Biochemist: The target is an SDR family NAD(P)-dependent oxidoreductase from Bacteroides uniformis.

Target sequence: MNNAGILNTDGLLRLKMEDAHRVMQVNYFAPLQITQGIVKLMLRSKSASIINVASIAALKPTVGNTVYGASKAALISMTTCWAKELASAKIRVNAVAPGYLDTDMSTSVDSKVMGQLVNDTSLKRLGTVEEVAKVVSFLASDDSSYIDGEVIKITGGYRI

Starting minibinder: DIEEPLALSFKRLFSIPAVRIKTPEGDTILIVPKDDDDDDDDVIIYIFLFDKDGRLKSRKRRRV

In silico complex, binder last:
């Protein structure tokens, strides 16, 4: 990520405060506001499950991820806090922390960068959006009824 | 199935939770974020309503 020619664009010294505010608004304040409103509706429900989407960047940020990594770490903190507060209302709260996924990268990513990302995983491949979606679906379902306040890493064994 | 609505780019914006609510009537409400693009402050969510038999009753798209 940081070696793909974006090294000094997103670093601390080049970080623009308006970009930092935008990231926090989208990744932190909007989710907080939306969840607060949705929870009010859930208090009349039979049961509910909330799944926050964090990132491996919350756990092992790299160069250029000052604000992004912090915003995703904040989601992990909110997950634990809400899980404790909402348990009596039968609302479970968990998070997923995806690693590197095979999205639009397979068509435009330099082969050396791709090789490094793949080599850093135990499974020796990137994950798929479908693999993340299946975990989120499981956490949303009653099959995960005893899972609460957890952060599930979906990384192919990526070395942190 | 909620797996397809979760097909989003995870590098920039996946902070809006996925939420499943089971109503007393047995319906399911599924709220899923969409990473729409480079919109400045706007976040798009989908709100799906499924009946107790799993049939989709409605789908709403909302900008937040």

Structural biologist: Every structure and outcome here is computed, and none has been checked by experiment.

Biochemist: If the binder acquires E3R, K11R and K22L, which way does binding move?

Structural biologist: Downward, the prediction says, with no reliable placement on the target. Binder Glu3 originally rests against target Ser137, while Lys11 has no lasting contact. Leucine cannot keep Lys22's salt bridge to target Asp142, but I can't single out a cause.

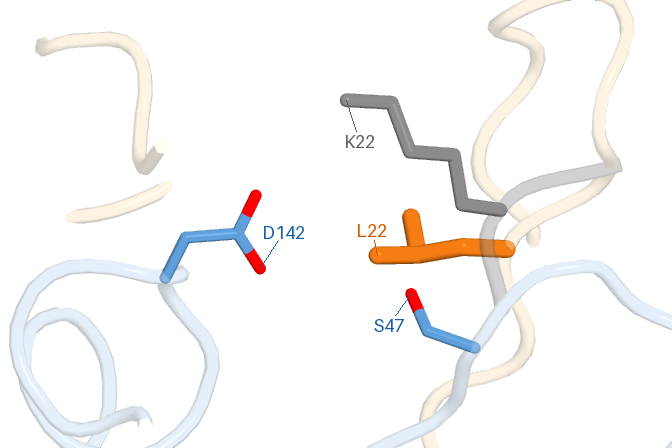
K22L overlaid on the earlier pose near target Ser47 and Asp142, with the old side chain gray, the new one orange and target residues blue. Throughout, dashed lines are the polar contacts of just the one model drawn; the description keeps to bonds found in a majority of the models.

Biochemist: Any benefit from I2P with S15V?

Structural biologist: None; it's a predicted liability, again without a dependable pose. Valine lacks the hydroxyl of Ser15, a loop residue that hydrogen-bonds to target Asn27 and Lys72. Proline could also disturb the first helix, where Ile2 meets target Ser137.

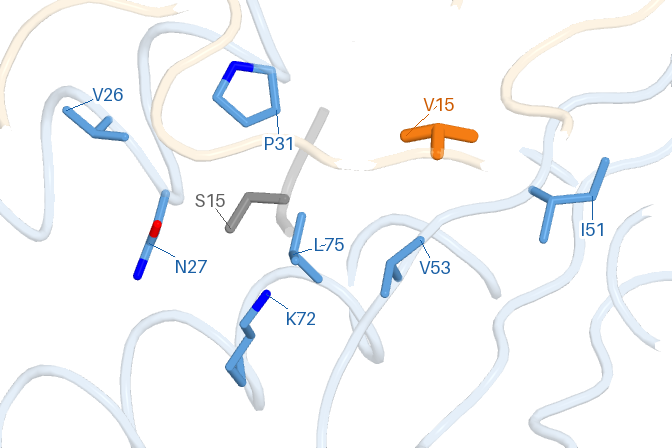
S15V overlaid on the earlier pose near target Asn27 and Lys72.

Biochemist: Is the K22D variant a stronger binder?

Structural biologist: Yes, stronger in the model, and we carry it forward. This first-strand position keeps its backbone pairing with target Lys46 and Ser47 and adds a hydrogen bond to Ser47. The binder shifts, bringing Pro24 against target Ser45. Those gains may outweigh trading the salt bridge for a like charge beside target Asp142.

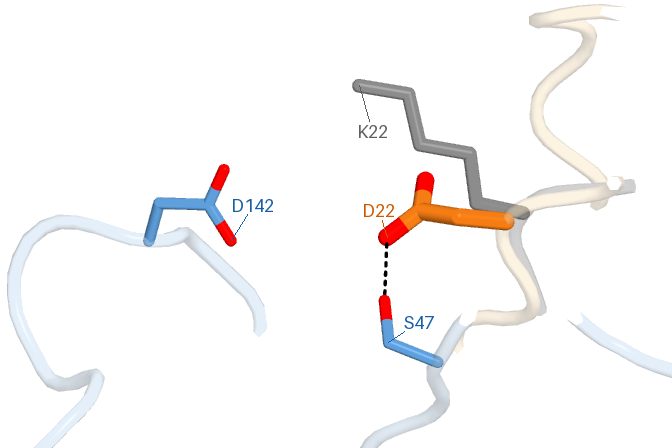
K22D with target Ser47 and Asp142.

Biochemist: Suppose the best design so far takes F10M and R20M. Where does binding go?

Structural biologist: Sharply downward, most likely, and no convincing pose emerges. Beforehand, helical Phe10 touches target Tyr68, while Arg20 pairs with target Ser49 and lies against Ala140. Methionine can make that backbone pairing too, so the contacts don't explain such a large drop.

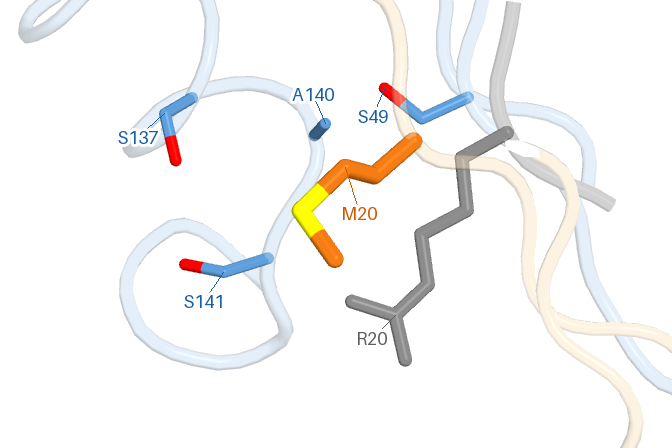
R20M overlaid on the earlier pose near target Ser49 and Ala140.

Biochemist: Does F10M with A18V bring any benefit?

Structural biologist: Yes, a predicted benefit, and both stay. The binder repositions, and residue 10 leaves target Tyr68 for Val53, Val129, Val132 and Ala133, a hydrophobic patch suited to flexible methionine. Val18 keeps the strand pairing with target Ile51 and reaches Val136. Either could be responsible, but the result casts suspicion on R20M in the previous candidate.

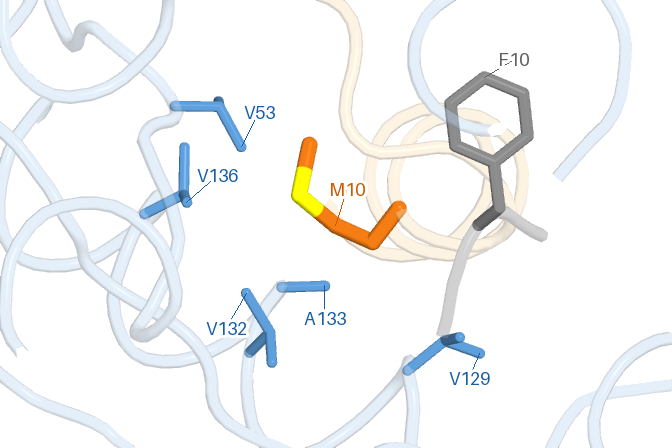
F10M, with the old binder overlaid on the new pose, near target Val53, Val129 and Val132.

Biochemist: Do F14E and D41S make a stronger binder?

Structural biologist: No, a weaker one by prediction. Loop residue 14 only grazes target Val53 and Lys72 either way, and residue 41 loses a faint contact with target Arg22. The damage may be indirect, since the binder's first helix loses contacts with target Ala133, Glu130 and Val53.

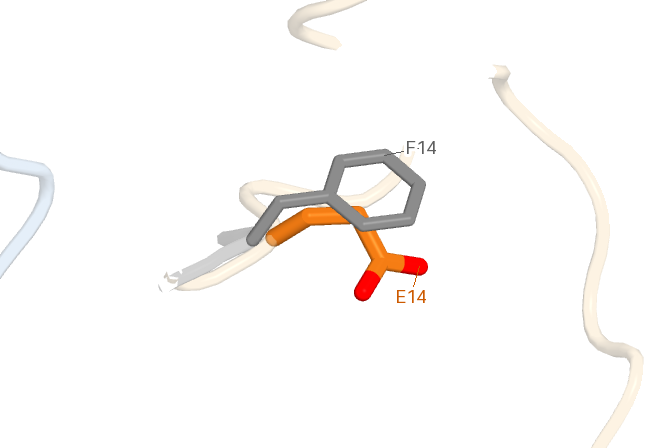
Close-up of F14E, with no target residue near enough to draw.

Biochemist: With D41S alone, which way does binding move?

Structural biologist: Probably nowhere; the prediction stays about flat, so we keep Asp41. Its loop's brush with target Arg22 seems dispensable, which points toward F14E in the preceding pair.

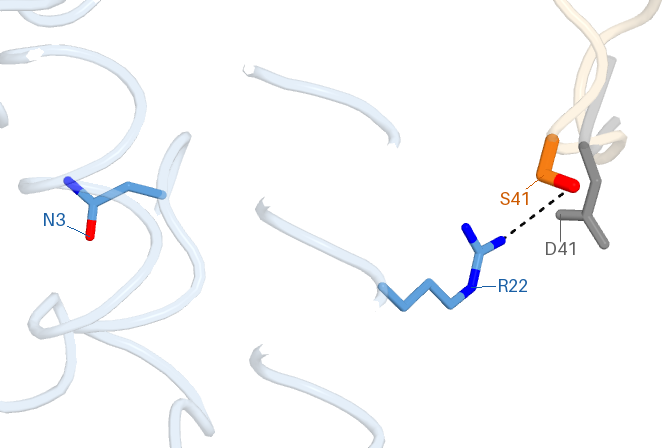
D41S with target Asn3 and Arg22.

Biochemist: Is anything gained from L6A, I45M and V64N?

Structural biologist: No, they're expected to hurt. Leu6 covers target Ala133, Val136 and Ser137, whereas alanine scarcely reaches Ala133. Asn64 gives up valine's contact with target Ile34, and residue 45, in the third strand, has no steady contact either way. The pose shifts, and lost hydrophobic packing is a plausible cause.

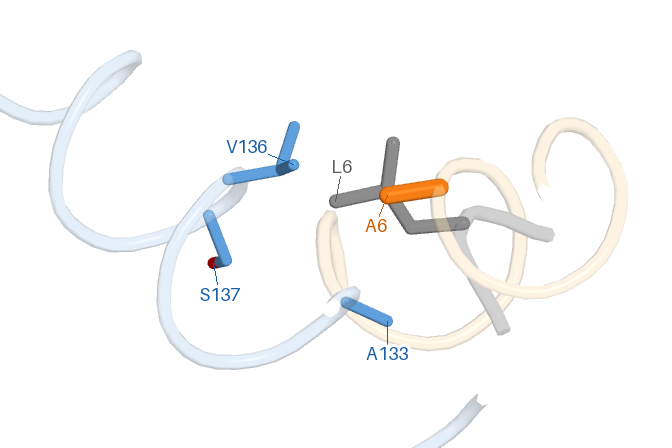
L6A with target Ala133, Val136 and Ser137.

Biochemist: Is the variant with M10F and D22S stronger?

Structural biologist: No, it's modelled as weaker. Phenylalanine covers methionine's patch plus target Val136, so it has no shortage of contacts. Ser22 keeps the backbone pairing but loses the extra hydrogen bond to target Ser47. That may matter, though neither substitution is isolated.

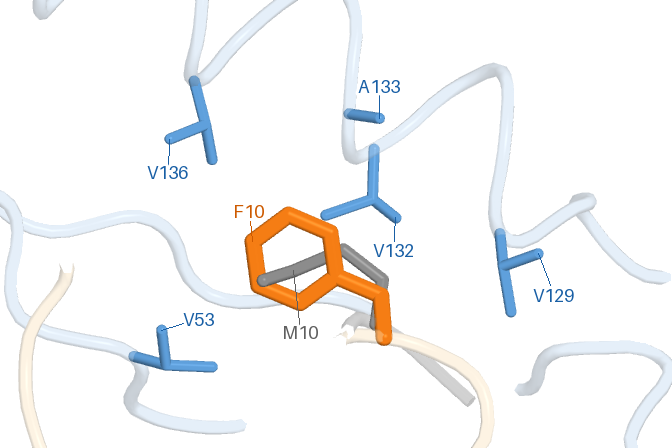
M10F with target Val53, Val129, Val132, Ala133 and Val136.

Biochemist: If we add E3R and M10R, where does binding head?

Structural biologist: Downward, most likely. Arg3 settles against target Ser137, which glutamate only skims in the best design so far. Arg10 forms a salt bridge with target Glu130 but abandons the hydrophobic patch, probably a poor exchange.

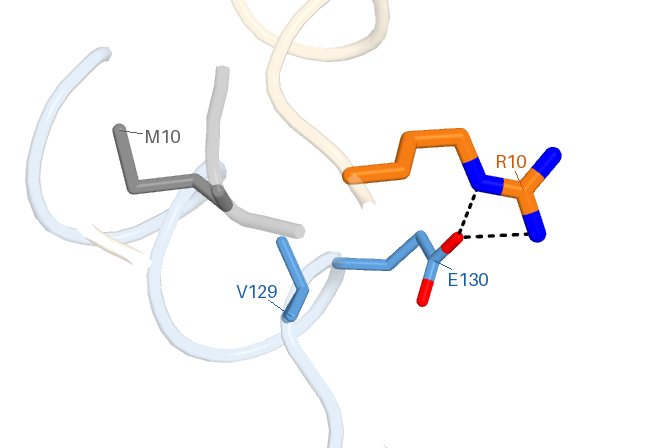
M10R, with the old binder overlaid on the new pose, near target Val129 and Glu130.

Biochemist: Any benefit from F14E by itself?

Structural biologist: None; it's a computed liability. Its own contacts remain marginal, yet binder Leu6, Ala7 and Met10 again lose target Ala133, Glu130 and Val53, respectively. I infer that Phe14 helps hold the loop and helix in position.

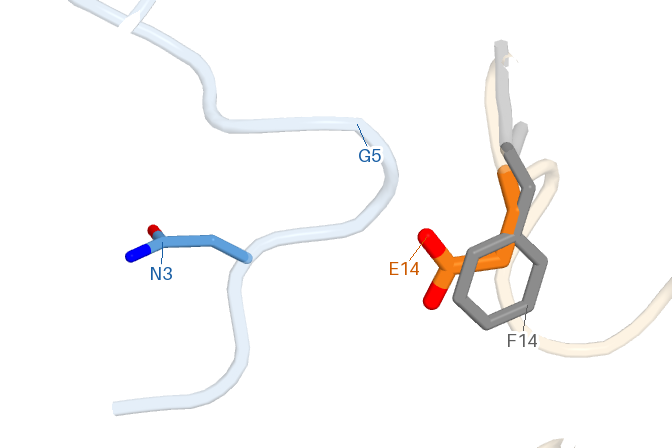
F14E with target Asn3 and Gly5.

Biochemist: Do E3F and L13S strengthen binding?

Structural biologist: No, predicted binding weakens. Phe3 gains packing against target Ala133 and Lys134. But loop residue Leu13 nestles against target Val53 and Pro98, with a backbone hydrogen bond to Lys72, and serine makes only glancing contacts. Losing that hydrophobic anchor may explain why the helix also sheds contacts.

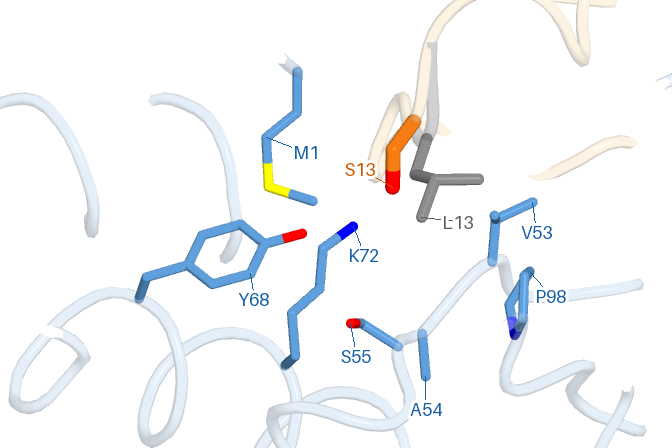
L13S with target Val53, Lys72 and Pro98.

Biochemist: Given E3M, P24K and D40P, which way does binding go?

Structural biologist: Upward, the prediction says, and all three are kept. Met3 lies against target Ala133 and Lys134, which glutamate hardly reaches. In the loops, Lys24 retains target Ser45 and adds Lys46, while residue 40 still has no steady contact. Extra packing at both ends of the interface may help, but the credit can't be divided.

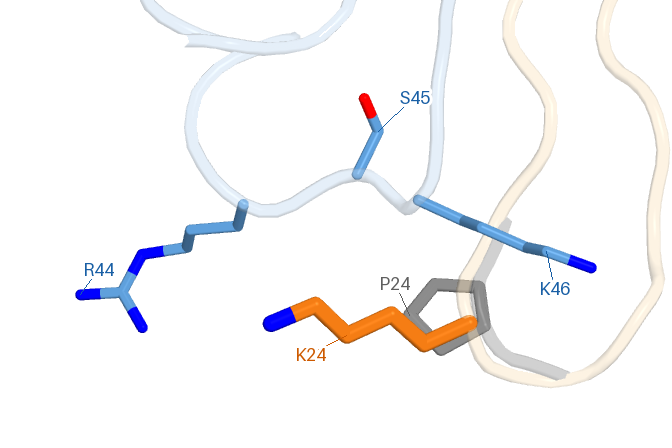
P24K with target Arg44, Ser45 and Lys46.

Biochemist: Does I16N offer any benefit?

Structural biologist: No, it's a predicted setback. Loop residue Ile16 sits against target Pro31 and Ile34, and asparagine makes only slight contact with them. That nonpolar surface seems to favor a hydrophobic partner.

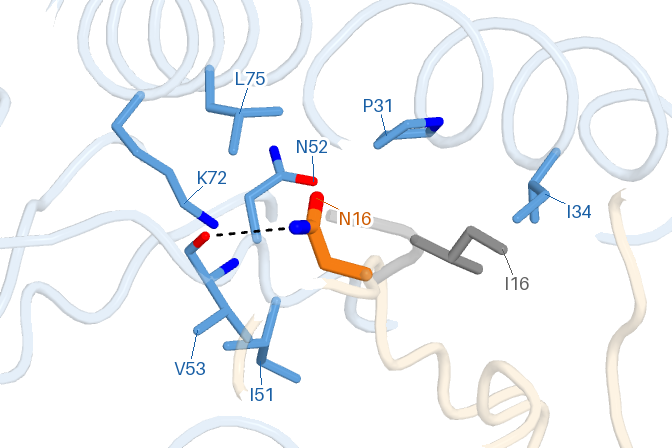
I16N with target Pro31 and Ile34.

Biochemist: Is a variant combining L13N, I16N and V19I stronger?

Structural biologist: No, weaker in the model, with a shifted pose. Asn16 now hydrogen-bonds to the backbone of target Val53 but no longer covers Ile34. Asn13 loses leucine's packing and its bond to target Lys72. On the strand, Ile19 keeps target Met42 and Ile50 but loses Ile38. The new hydrogen bond apparently cannot repay those losses.

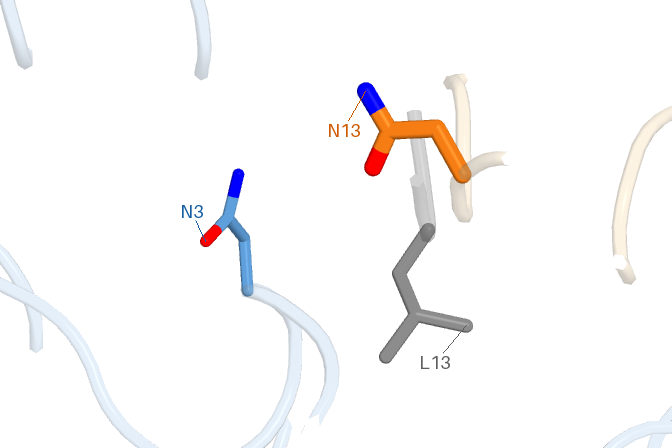
L13N, with the old binder overlaid on the new pose, near target Asn3.

Biochemist: With F14M, R20L and K24R, where does binding move?

Structural biologist: Far downward, by prediction, with no trustworthy pose. The substitutions replace the possible loop support of Phe14, Arg20 beside target Ala140, and Lys24 beside target Ser45 and Lys46. Both candidates replacing Arg20 fall steeply, which is suggestive, but it never changes alone.

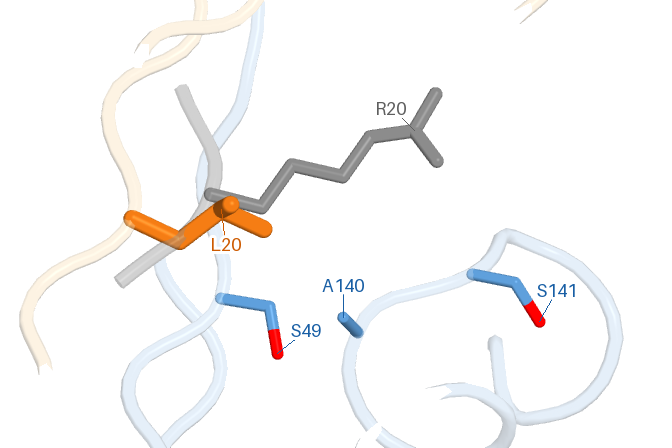
R20L overlaid on the earlier pose near target Ser49, Ala140 and Ser141.

Biochemist: Which design comes out best overall?

Structural biologist: The one carrying E3M, F10M, A18V, K22D, P24K and D40P. It is predicted to bind far better than the starting design, with a confidently modelled interface.

Its sequence is: DIMEPLALSMKRLFSIPVVRIDTKEGDTILIVPKDDDDDPDDVIIYIFLFDKDGRLKSRKRRRV

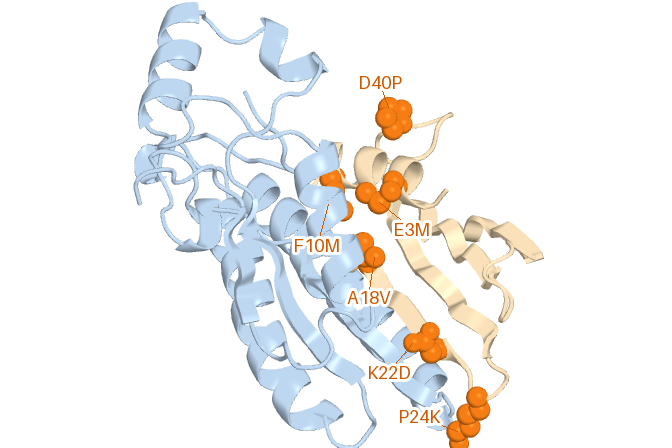
The final complex, with the target pale blue, the binder pale orange and side chains differing from the start as orange spheres.

Biochemist: So what does this target want from a binder?

Structural biologist: The predictions favor a strand paired with target residues 46 to 51, flanked by hydrophobic packing. Along that binder strand, Val18 reaches target Val136, Val19 and Ile21 meet Met42, and Asp22 hydrogen-bonds to Ser47, with Lys24 packing just beyond. Arg20 looks safest left alone.

On the binder's helix, they favor nonpolar Met3, Leu6 and Met10 against the target helix spanning Val129 to Ser137. The connecting loop does best with hydrophobic Leu13, Phe14 and Ile16, plus Ser15 for hydrogen bonds to target Asn27 and Lys72.

They disfavor glutamate at binder position 14 and asparagine at 16, each unfavorable alone. On the weaker evidence of combined substitutions, also avoid shrinking Leu6, making residue 13 polar, or giving up hydrophobic packing at position 10 for a salt bridge.